# Designing a nanobody against bacterial peptidyl-tRNA hydrolase

The starting design is a 114-residue nanobody set against bacterial peptidyl-tRNA hydrolase. Every structure here, and every gain, loss or tie, is a computational estimate rather than a measurement.

Target sequence: MKQVIVIRRDLKMRRGKEIAQGAHASMAALLQGATFEADGSVRVAVDPEARAWLQGAFTKIAVKVNSEEELLAVRDRAVAAGIPHALIQDAGRTEFHGVPTYTALAVGPASTERIDPVTGDLSLY

Starting nanobody: QVQLQESGGGLVQAGGSLRLSCAASGSNVSLSDMGWYRQAPGKQREFVAISEVDGTEYAGSVKGRFTISRDNAKNTVYLQMNSLEPEDTAVYYCNVQIFGIGYWGQGTQVTVSA

Structure prediction before any mutation:
């Protein structure tokens, strides 16, 4: 089981910004379906592969793309494969000159067999 | 899953006013930051205003002329646009951010004639 984090290297984000965008993606992929309970707990329903990932080595792999078009193409492959994903868009308020900008994508968590058709051709970061 | 509906656009003369509305529905929208962006012909979409839990923020070009407000009970954000200028002509988009994921409305046209 793994989660692949796809980063827009062409944006030349500062190291701290890139790390933060990857963290957004990784967390959003699990939390986007969360239920905030009245007792202060947060409940997340996960599929069996996501559960196995959480209970295992918690593996994450960082890869890069060089354009928005490439990032969105990977997102489209994840949609077609029915794999959990989260596409991160920076609001552009402090960076990118007021322009909202797609910065990162998380694919999975899912089995390596299911993820490799989606991200397996991308370069490690 | 998250749906946004803008309204209130139209044609107005310079110096005039318009009020935009955006109603949000779907999962976790009550937790979101809600805001407005705009896109003029041939330009990139740009920030206008945002209503966050702990305040509001405006683009420098609209500060003092535009006011954002929010009705949390209706999950609706408003943009009061005063002292409109021809340079404010654009499609105005409602935006909701949840966990770093951006959701957008279809846009509403604002046209300011000289």
């Amino acid at each position: 089981m793994k989660q692949v984090i796809v980063i827009r290297r062409d944006l030349k984000m500062r190291r701290g910004k890139e790390i933060a965008q990857g963290a957004h993606a990784s967390m959003a992929a699990l939390l986007q379906g969360a239920t905030f309970e009245a007792d202060g707990s947060v409940r997340v329903a996960v599929d069996p592969e996501a559960r196995a990932w959480l209970q295992g080595a918690f593996t994450k792999i960082a890869v890069k793309v060089n354009s928005e078009e490439e990032l969105l193409a990977v997102r489209d492959r994840a949609v077609a494969a029915g794999i959990p994903h989260a596409l991160i868009q920076d609001a552009g308020r402090t960076e990118f000159h007021g322009v909202p900008t797609y910065t990162a994508l998380a694919v999975g968590p899912a089995s390596t067999e299911r993820i490799d058709p989606v991200t397996g051709d991308l370069s490690l970061y | 899953q998250v749906q946004l509906q803008e309204s209130g656009g139209g044609l107005v003369q310079a110096g005039g006013s318009l009020r935009l509305s955006c109603a949000a529905s779907g999962s976790n929208v009550s937790l979101s930051d809600m805001g407005w962006y705009r896109q003029a012909p041939g330009k990139q979409r740009e920030f206008v205003a945002i209503s966050e839990v702990d305040g509001t923020e405006y683009a420098g070009s609209v500060k003092g002329r535009f006011t954002i407000s929010r009705d949390n009970a209706k999950n609706t954000v408003y943009l009061q646009m005063n002292s409109l200028e021809p340079e404010d002509t654009a499609v105005y988009y409602c935006n909701v951010q949840i966990f770093g994921i951006g959701y957008w409305g279809q846009g509403t046209q604002v046209t300011v004639s000289a």

Numbering runs sequentially along each chain, without an antibody scheme. Residues belong to the binder unless marked as the target's.

In CDR3, F99 and I101 rest on a target helix around A28 and Q32, while G100 makes a backbone hydrogen bond with target strand residue Q89. CDR2 meets target loop residue R93 through I50, E52 and E57. CDR1 touches target A34 and F36, and the framework covers target G98 to P100. Each new design is compared with the working design, the best so far.

## CDR3 and the flanking loops

What do N28E in CDR1 and G102E in CDR3 do?

Result: Predicted affinity is far lower. N28 originally hydrogen-bonds to the target A34 backbone and G102 grazes target Q89. With two added negative charges, no reliable pose emerges, so neither substitution can be singled out.

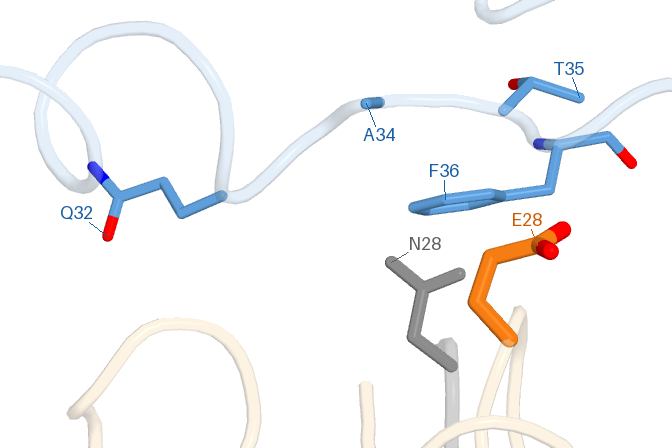
N28E near target Q32, A34 and F36, with the old side chain gray, the new one orange and target residues blue. Dashes in these pictures mark polar contacts in a single prediction; only those that persist from model to model count as bonds in the text.

What follows from E52W in CDR2 with G102S?

Result: This is expected to be a stronger binder, and becomes the working design. W52 gives up a salt bridge to target R93, but S102 packs against target Q89 and hydrogen-bonds to it, a natural pairing of small hydroxyl and amide. Q97 also gains a hydrogen bond to that residue's backbone.

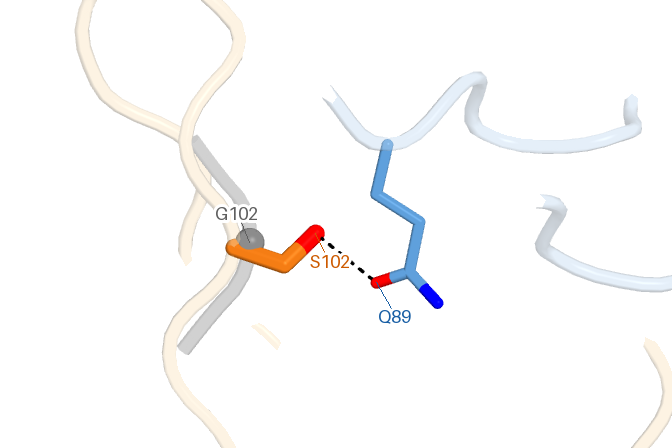
G102S beside target Q89.

How do the CDR3 substitutions I101M and S102T fare?

Result: The pair is predicted to bind worse. M101 adds target A86 to its contacts, while T102 bonds to the backbone of target Q89. Q97 loses its hydrogen bond and CDR1 loses contacts, so the bulkier pair may seat the loop differently.

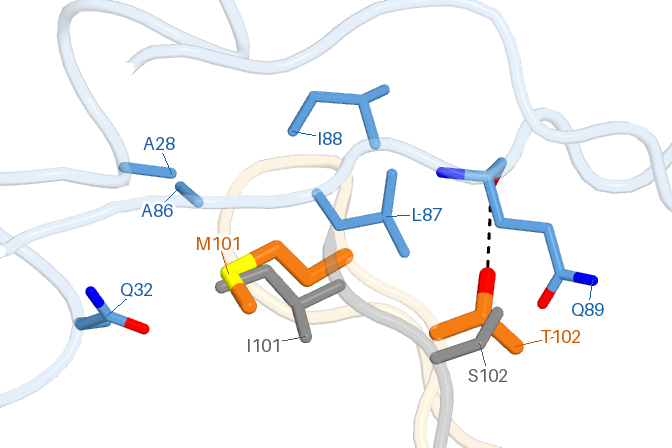
I101M and S102T with target A28, Q32, A86 and Q89.

What about N28S with F99N?

Result: The design scores far below the working design. F99 fills a largely hydrophobic patch of target A28, L31, Q32 and F36, which the small, polar asparagine hardly reaches. That probably matters, although S28 also loses its hold on the target.

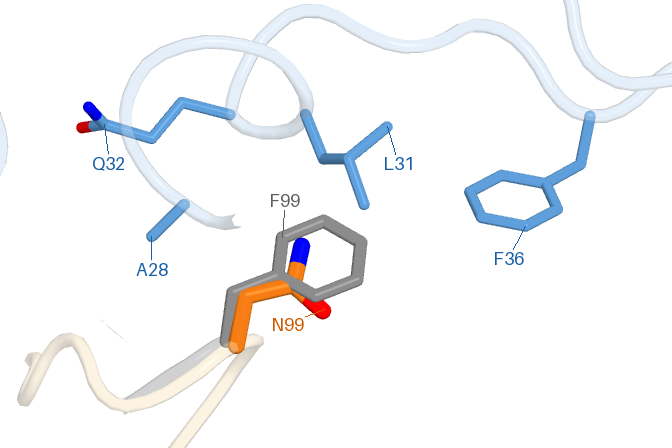
F99N with target A28, L31, Q32 and F36.

How does I101T combine with S102Y?

Result: This is expected to be a much weaker binder. No dependable pose replaces the packing of I101 and the hydrogen bond of S102. A polar group against the target helix or a large ring beside target Q89 could be responsible.

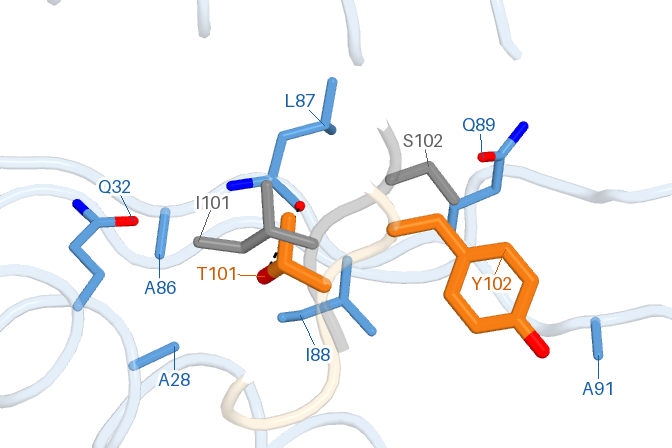
I101T and S102Y near target A28, Q32 and Q89.

What happens with G100R and S102G?

Result: Predicted affinity is about the same. R100 keeps the backbone bond and adds packing on target H24 and I88, while the hydrogen bonds from positions 102 and 97 disappear. A gain and a loss may be cancelling.

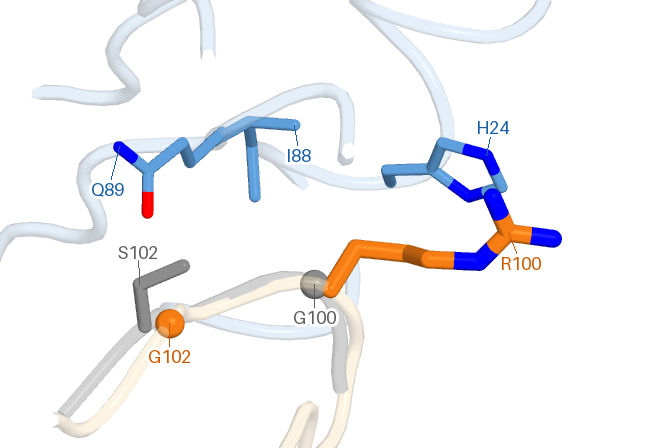
G100R and S102G with target H24, I88 and Q89.

What does G100K do alone?

Result: It is predicted to bind better, and joins W52 and S102 in the working design. Lysine lays its long side chain against target H24 and I88, which glycine cannot do, and keeps the backbone bond. I101 gains target A86. CDR1 loses its contacts with target A34 and F36, suggesting they are dispensable.

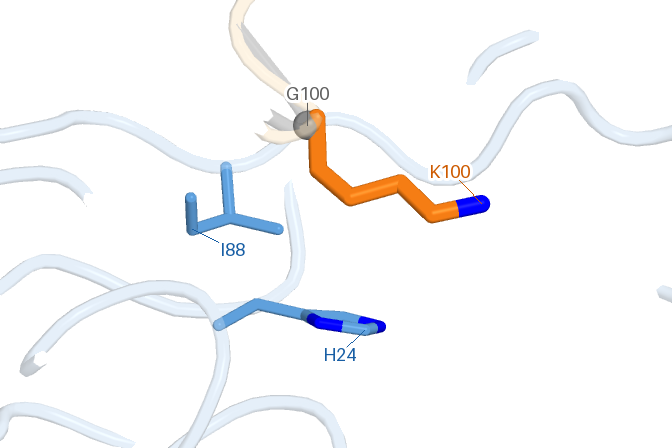
G100K beside target H24 and I88.

## The target's R93 loop, helix and strand

How does W52D with F99M compare?

Result: The two designs score about level. D52 forms a salt bridge with target R93, which tryptophan only brushes. M99 loses target Q32 but still covers target A28, L31 and F36, so a flexible hydrophobic chain seems a workable stand-in for the ring.

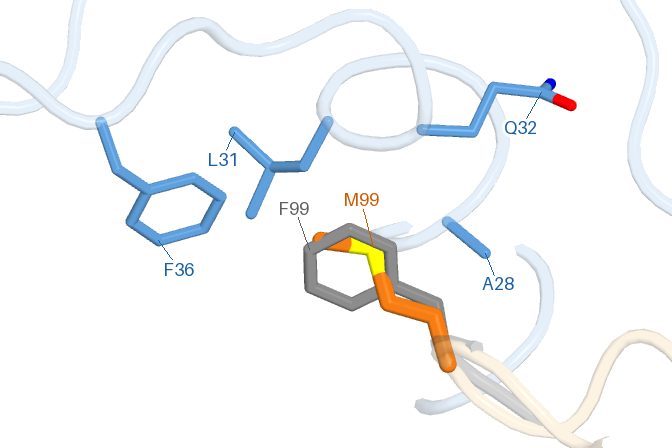
F99M with target A28, L31, Q32 and F36.

What does the reversion W52E do?

Result: It is expected neither to help nor to hurt. The salt bridge to target R93 returns, as do CDR1 contacts, without evident benefit. This suggests that the earlier gain from E52W with G102S comes mainly from the serine.

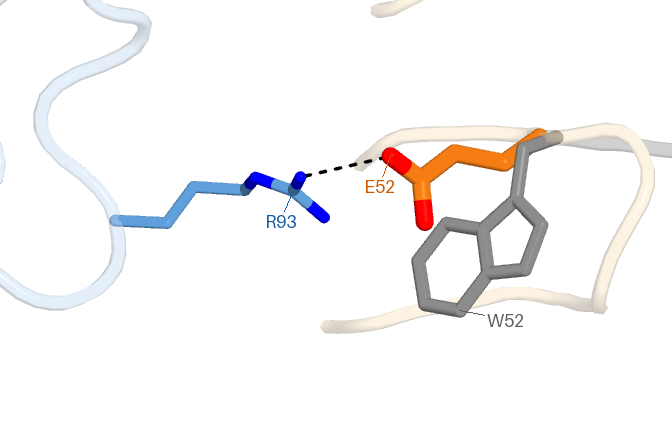
W52E beside target R93.

What is the effect of K100I?

Result: Predicted affinity is lower. Isoleucine touches the same target residues, H24 and I88, and keeps the backbone bond, so the contacts do not explain the drop. Lysine's charge or unbranched reach may matter.

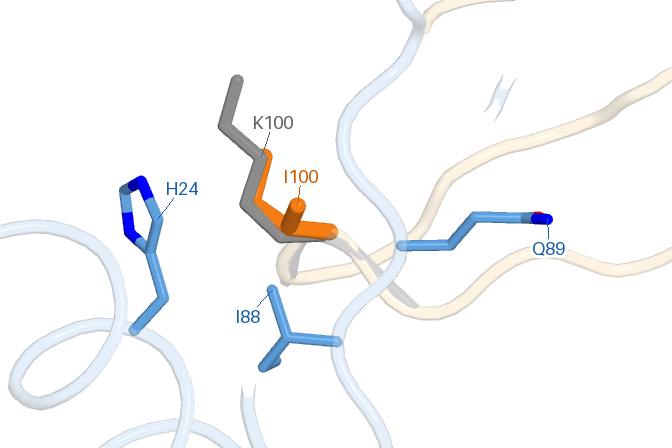
K100I with target H24, I88 and Q89.

And K100D together with W52E?

Result: The pair is expected to hurt. D100 keeps the packing and adds a hydrogen bond to target H24, while E52 forms its salt bridge. Since W52E alone is neutral, the short, negative aspartate is the likely cause, despite its extra bond.

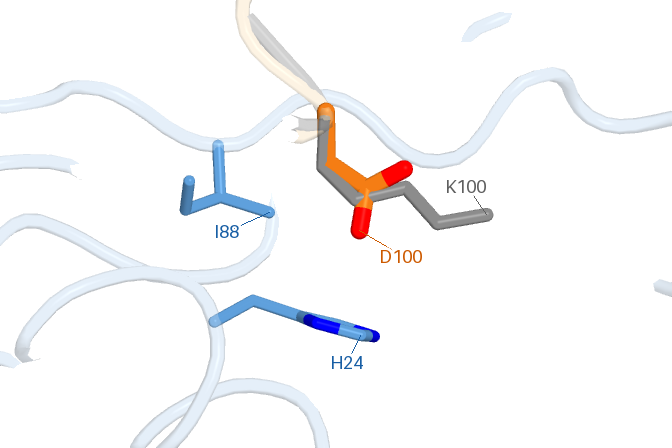
K100D beside target H24 and I88.

What comes of E57T in CDR2 with F99Y?

Result: Binding is predicted to be little changed. T57 trades a salt bridge with target R93 for packing. Y99 keeps a ring on the helix, losing target F36 but hydrogen-bonding to the target L31 backbone. Both may be tolerated, or their effects may offset.

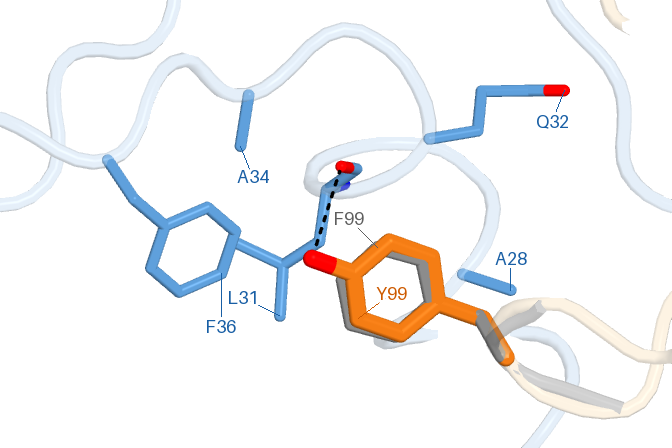
F99Y with target A28, L31, Q32 and F36.

How do L31H in CDR1 and I50W in CDR2 fare?

Result: This design scores above the working design and replaces it. Binder position 31 has no lasting target contact before or after, while position 50 packs on target R93 in both. A broad indole ring suits arginine's flat, charged group, making W50 the plausible source, though neither substitution is tested alone.

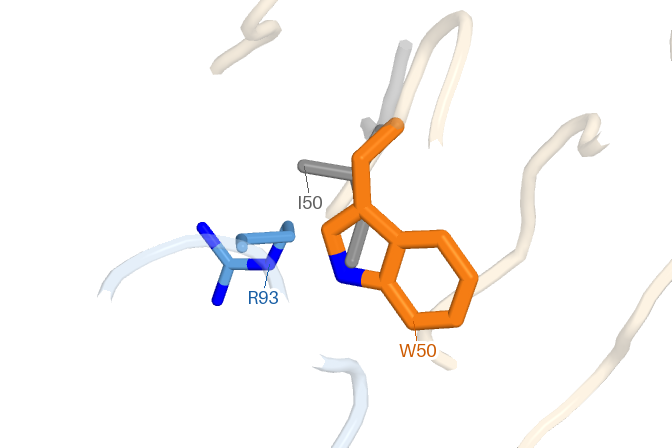
I50W beside target R93.

What happens when W52E accompanies K100G?

Result: This is expected to be a weaker binder. Glycine keeps the backbone bond but loses the packing on target H24 and I88, and E52, like W52, only skims target R93 here. The missing lysine side chain is the likelier cause.

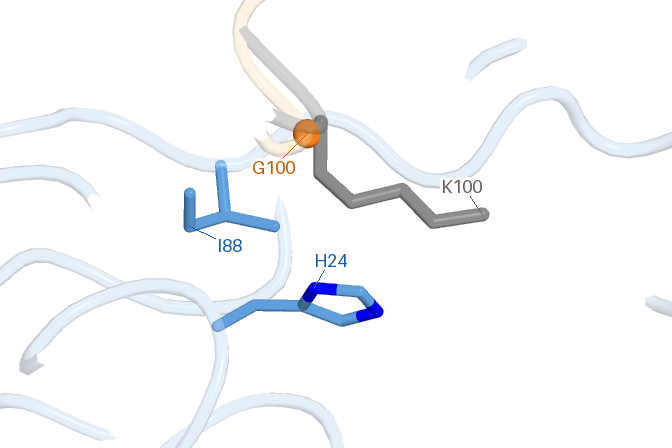
K100G beside target H24 and I88.

What about reverting two other positions, with W50I and S102G?

Result: Predicted affinity is much lower. I50 still packs on target R93, but with a smaller surface, and G102 loses the hydrogen bond to target Q89. The drop fits a role for both W50 and S102 without showing their shares.

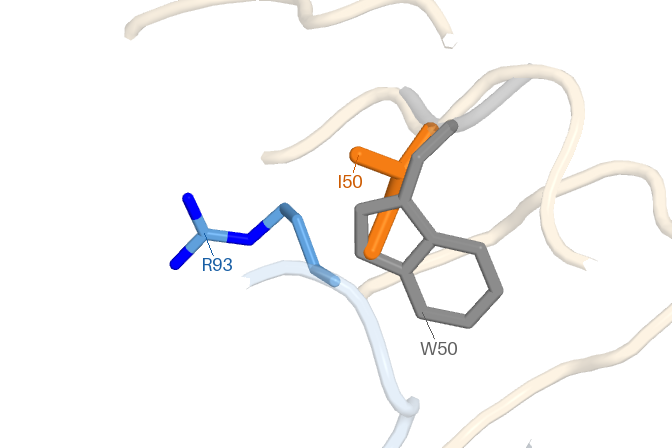
W50I beside target R93.

## CDR3 along the helix and strand

What does I101V do?

Result: The design is predicted to bind about equally well. One carbon shorter, valine only lightly touches target A28, Q32 and A86, where isoleucine packs. Close packing here appears not to be essential.

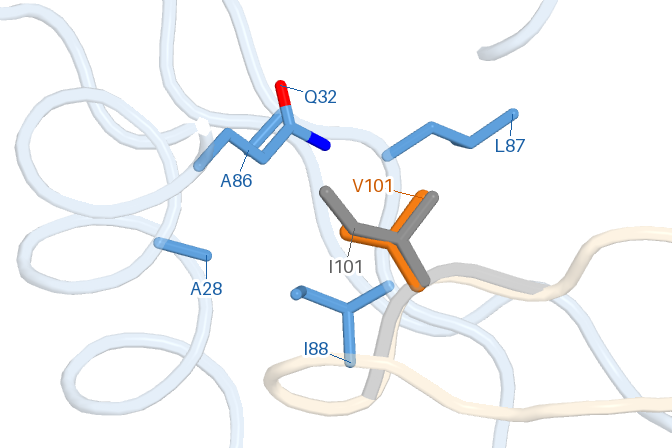
I101V with target A28, Q32 and A86.

How does Q97Y combine with F99L?

Result: The combination is expected to hurt. Y97 keeps a hydrogen bond to the target Q89 backbone and adds packing on target Q89 and A91, but L99 loses target A28 and F36. Poorer coverage of that patch is a plausible cause, though the tyrosine may contribute.

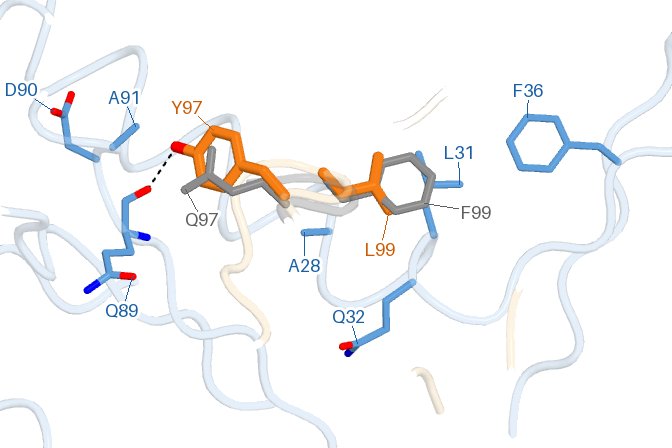
F99L and Q97Y with target A28, L31, F36, Q89 and A91.

## What this target wants from a binder

The best design carries L31H, I50W, E52W, G100K and G102S. It is predicted to bind far better than the start, with a confidently modelled interface.

Final nanobody: QVQLQESGGGLVQAGGSLRLSCAASGSNVSHSDMGWYRQAPGKQREFVAWSWVDGTEYAGSVKGRFTISRDNAKNTVYLQMNSLEPEDTAVYYCNVQIFKISYWGQGTQVTVSA

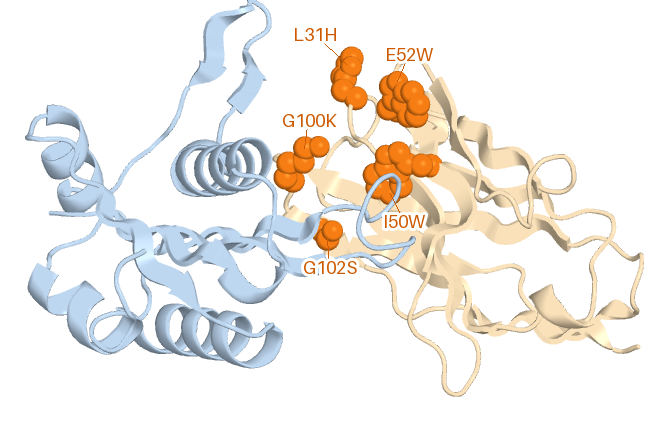
The whole final complex, target pale blue and binder pale orange, with side chains that differ from the start as orange spheres.

The predictions favor a CDR3 that spans the target's helix and strand. Position 99 suits a large hydrophobic side chain over target A28, L31 and F36: phenylalanine, with methionine or tyrosine apparently tolerated. Position 100 favors lysine against target H24 and I88, and 101 accepts isoleucine or valine. A small serine at 102 joins Q97 and W104 in hydrogen bonding to target Q89.

At target R93, the predictions lean toward tryptophan at 50, while a salt bridge from 52 brings no evident gain. Framework Y37, Q44 and F47 hold the target's loop residues and remain untested. CDR1 contacts appear optional.

The predictions argue against glycine, isoleucine or aspartate at 100. Less certainly, since these come in pairs, they disfavor asparagine or leucine at 99, methionine or threonine at 101, and replacing S102 with glycine or anything bulkier.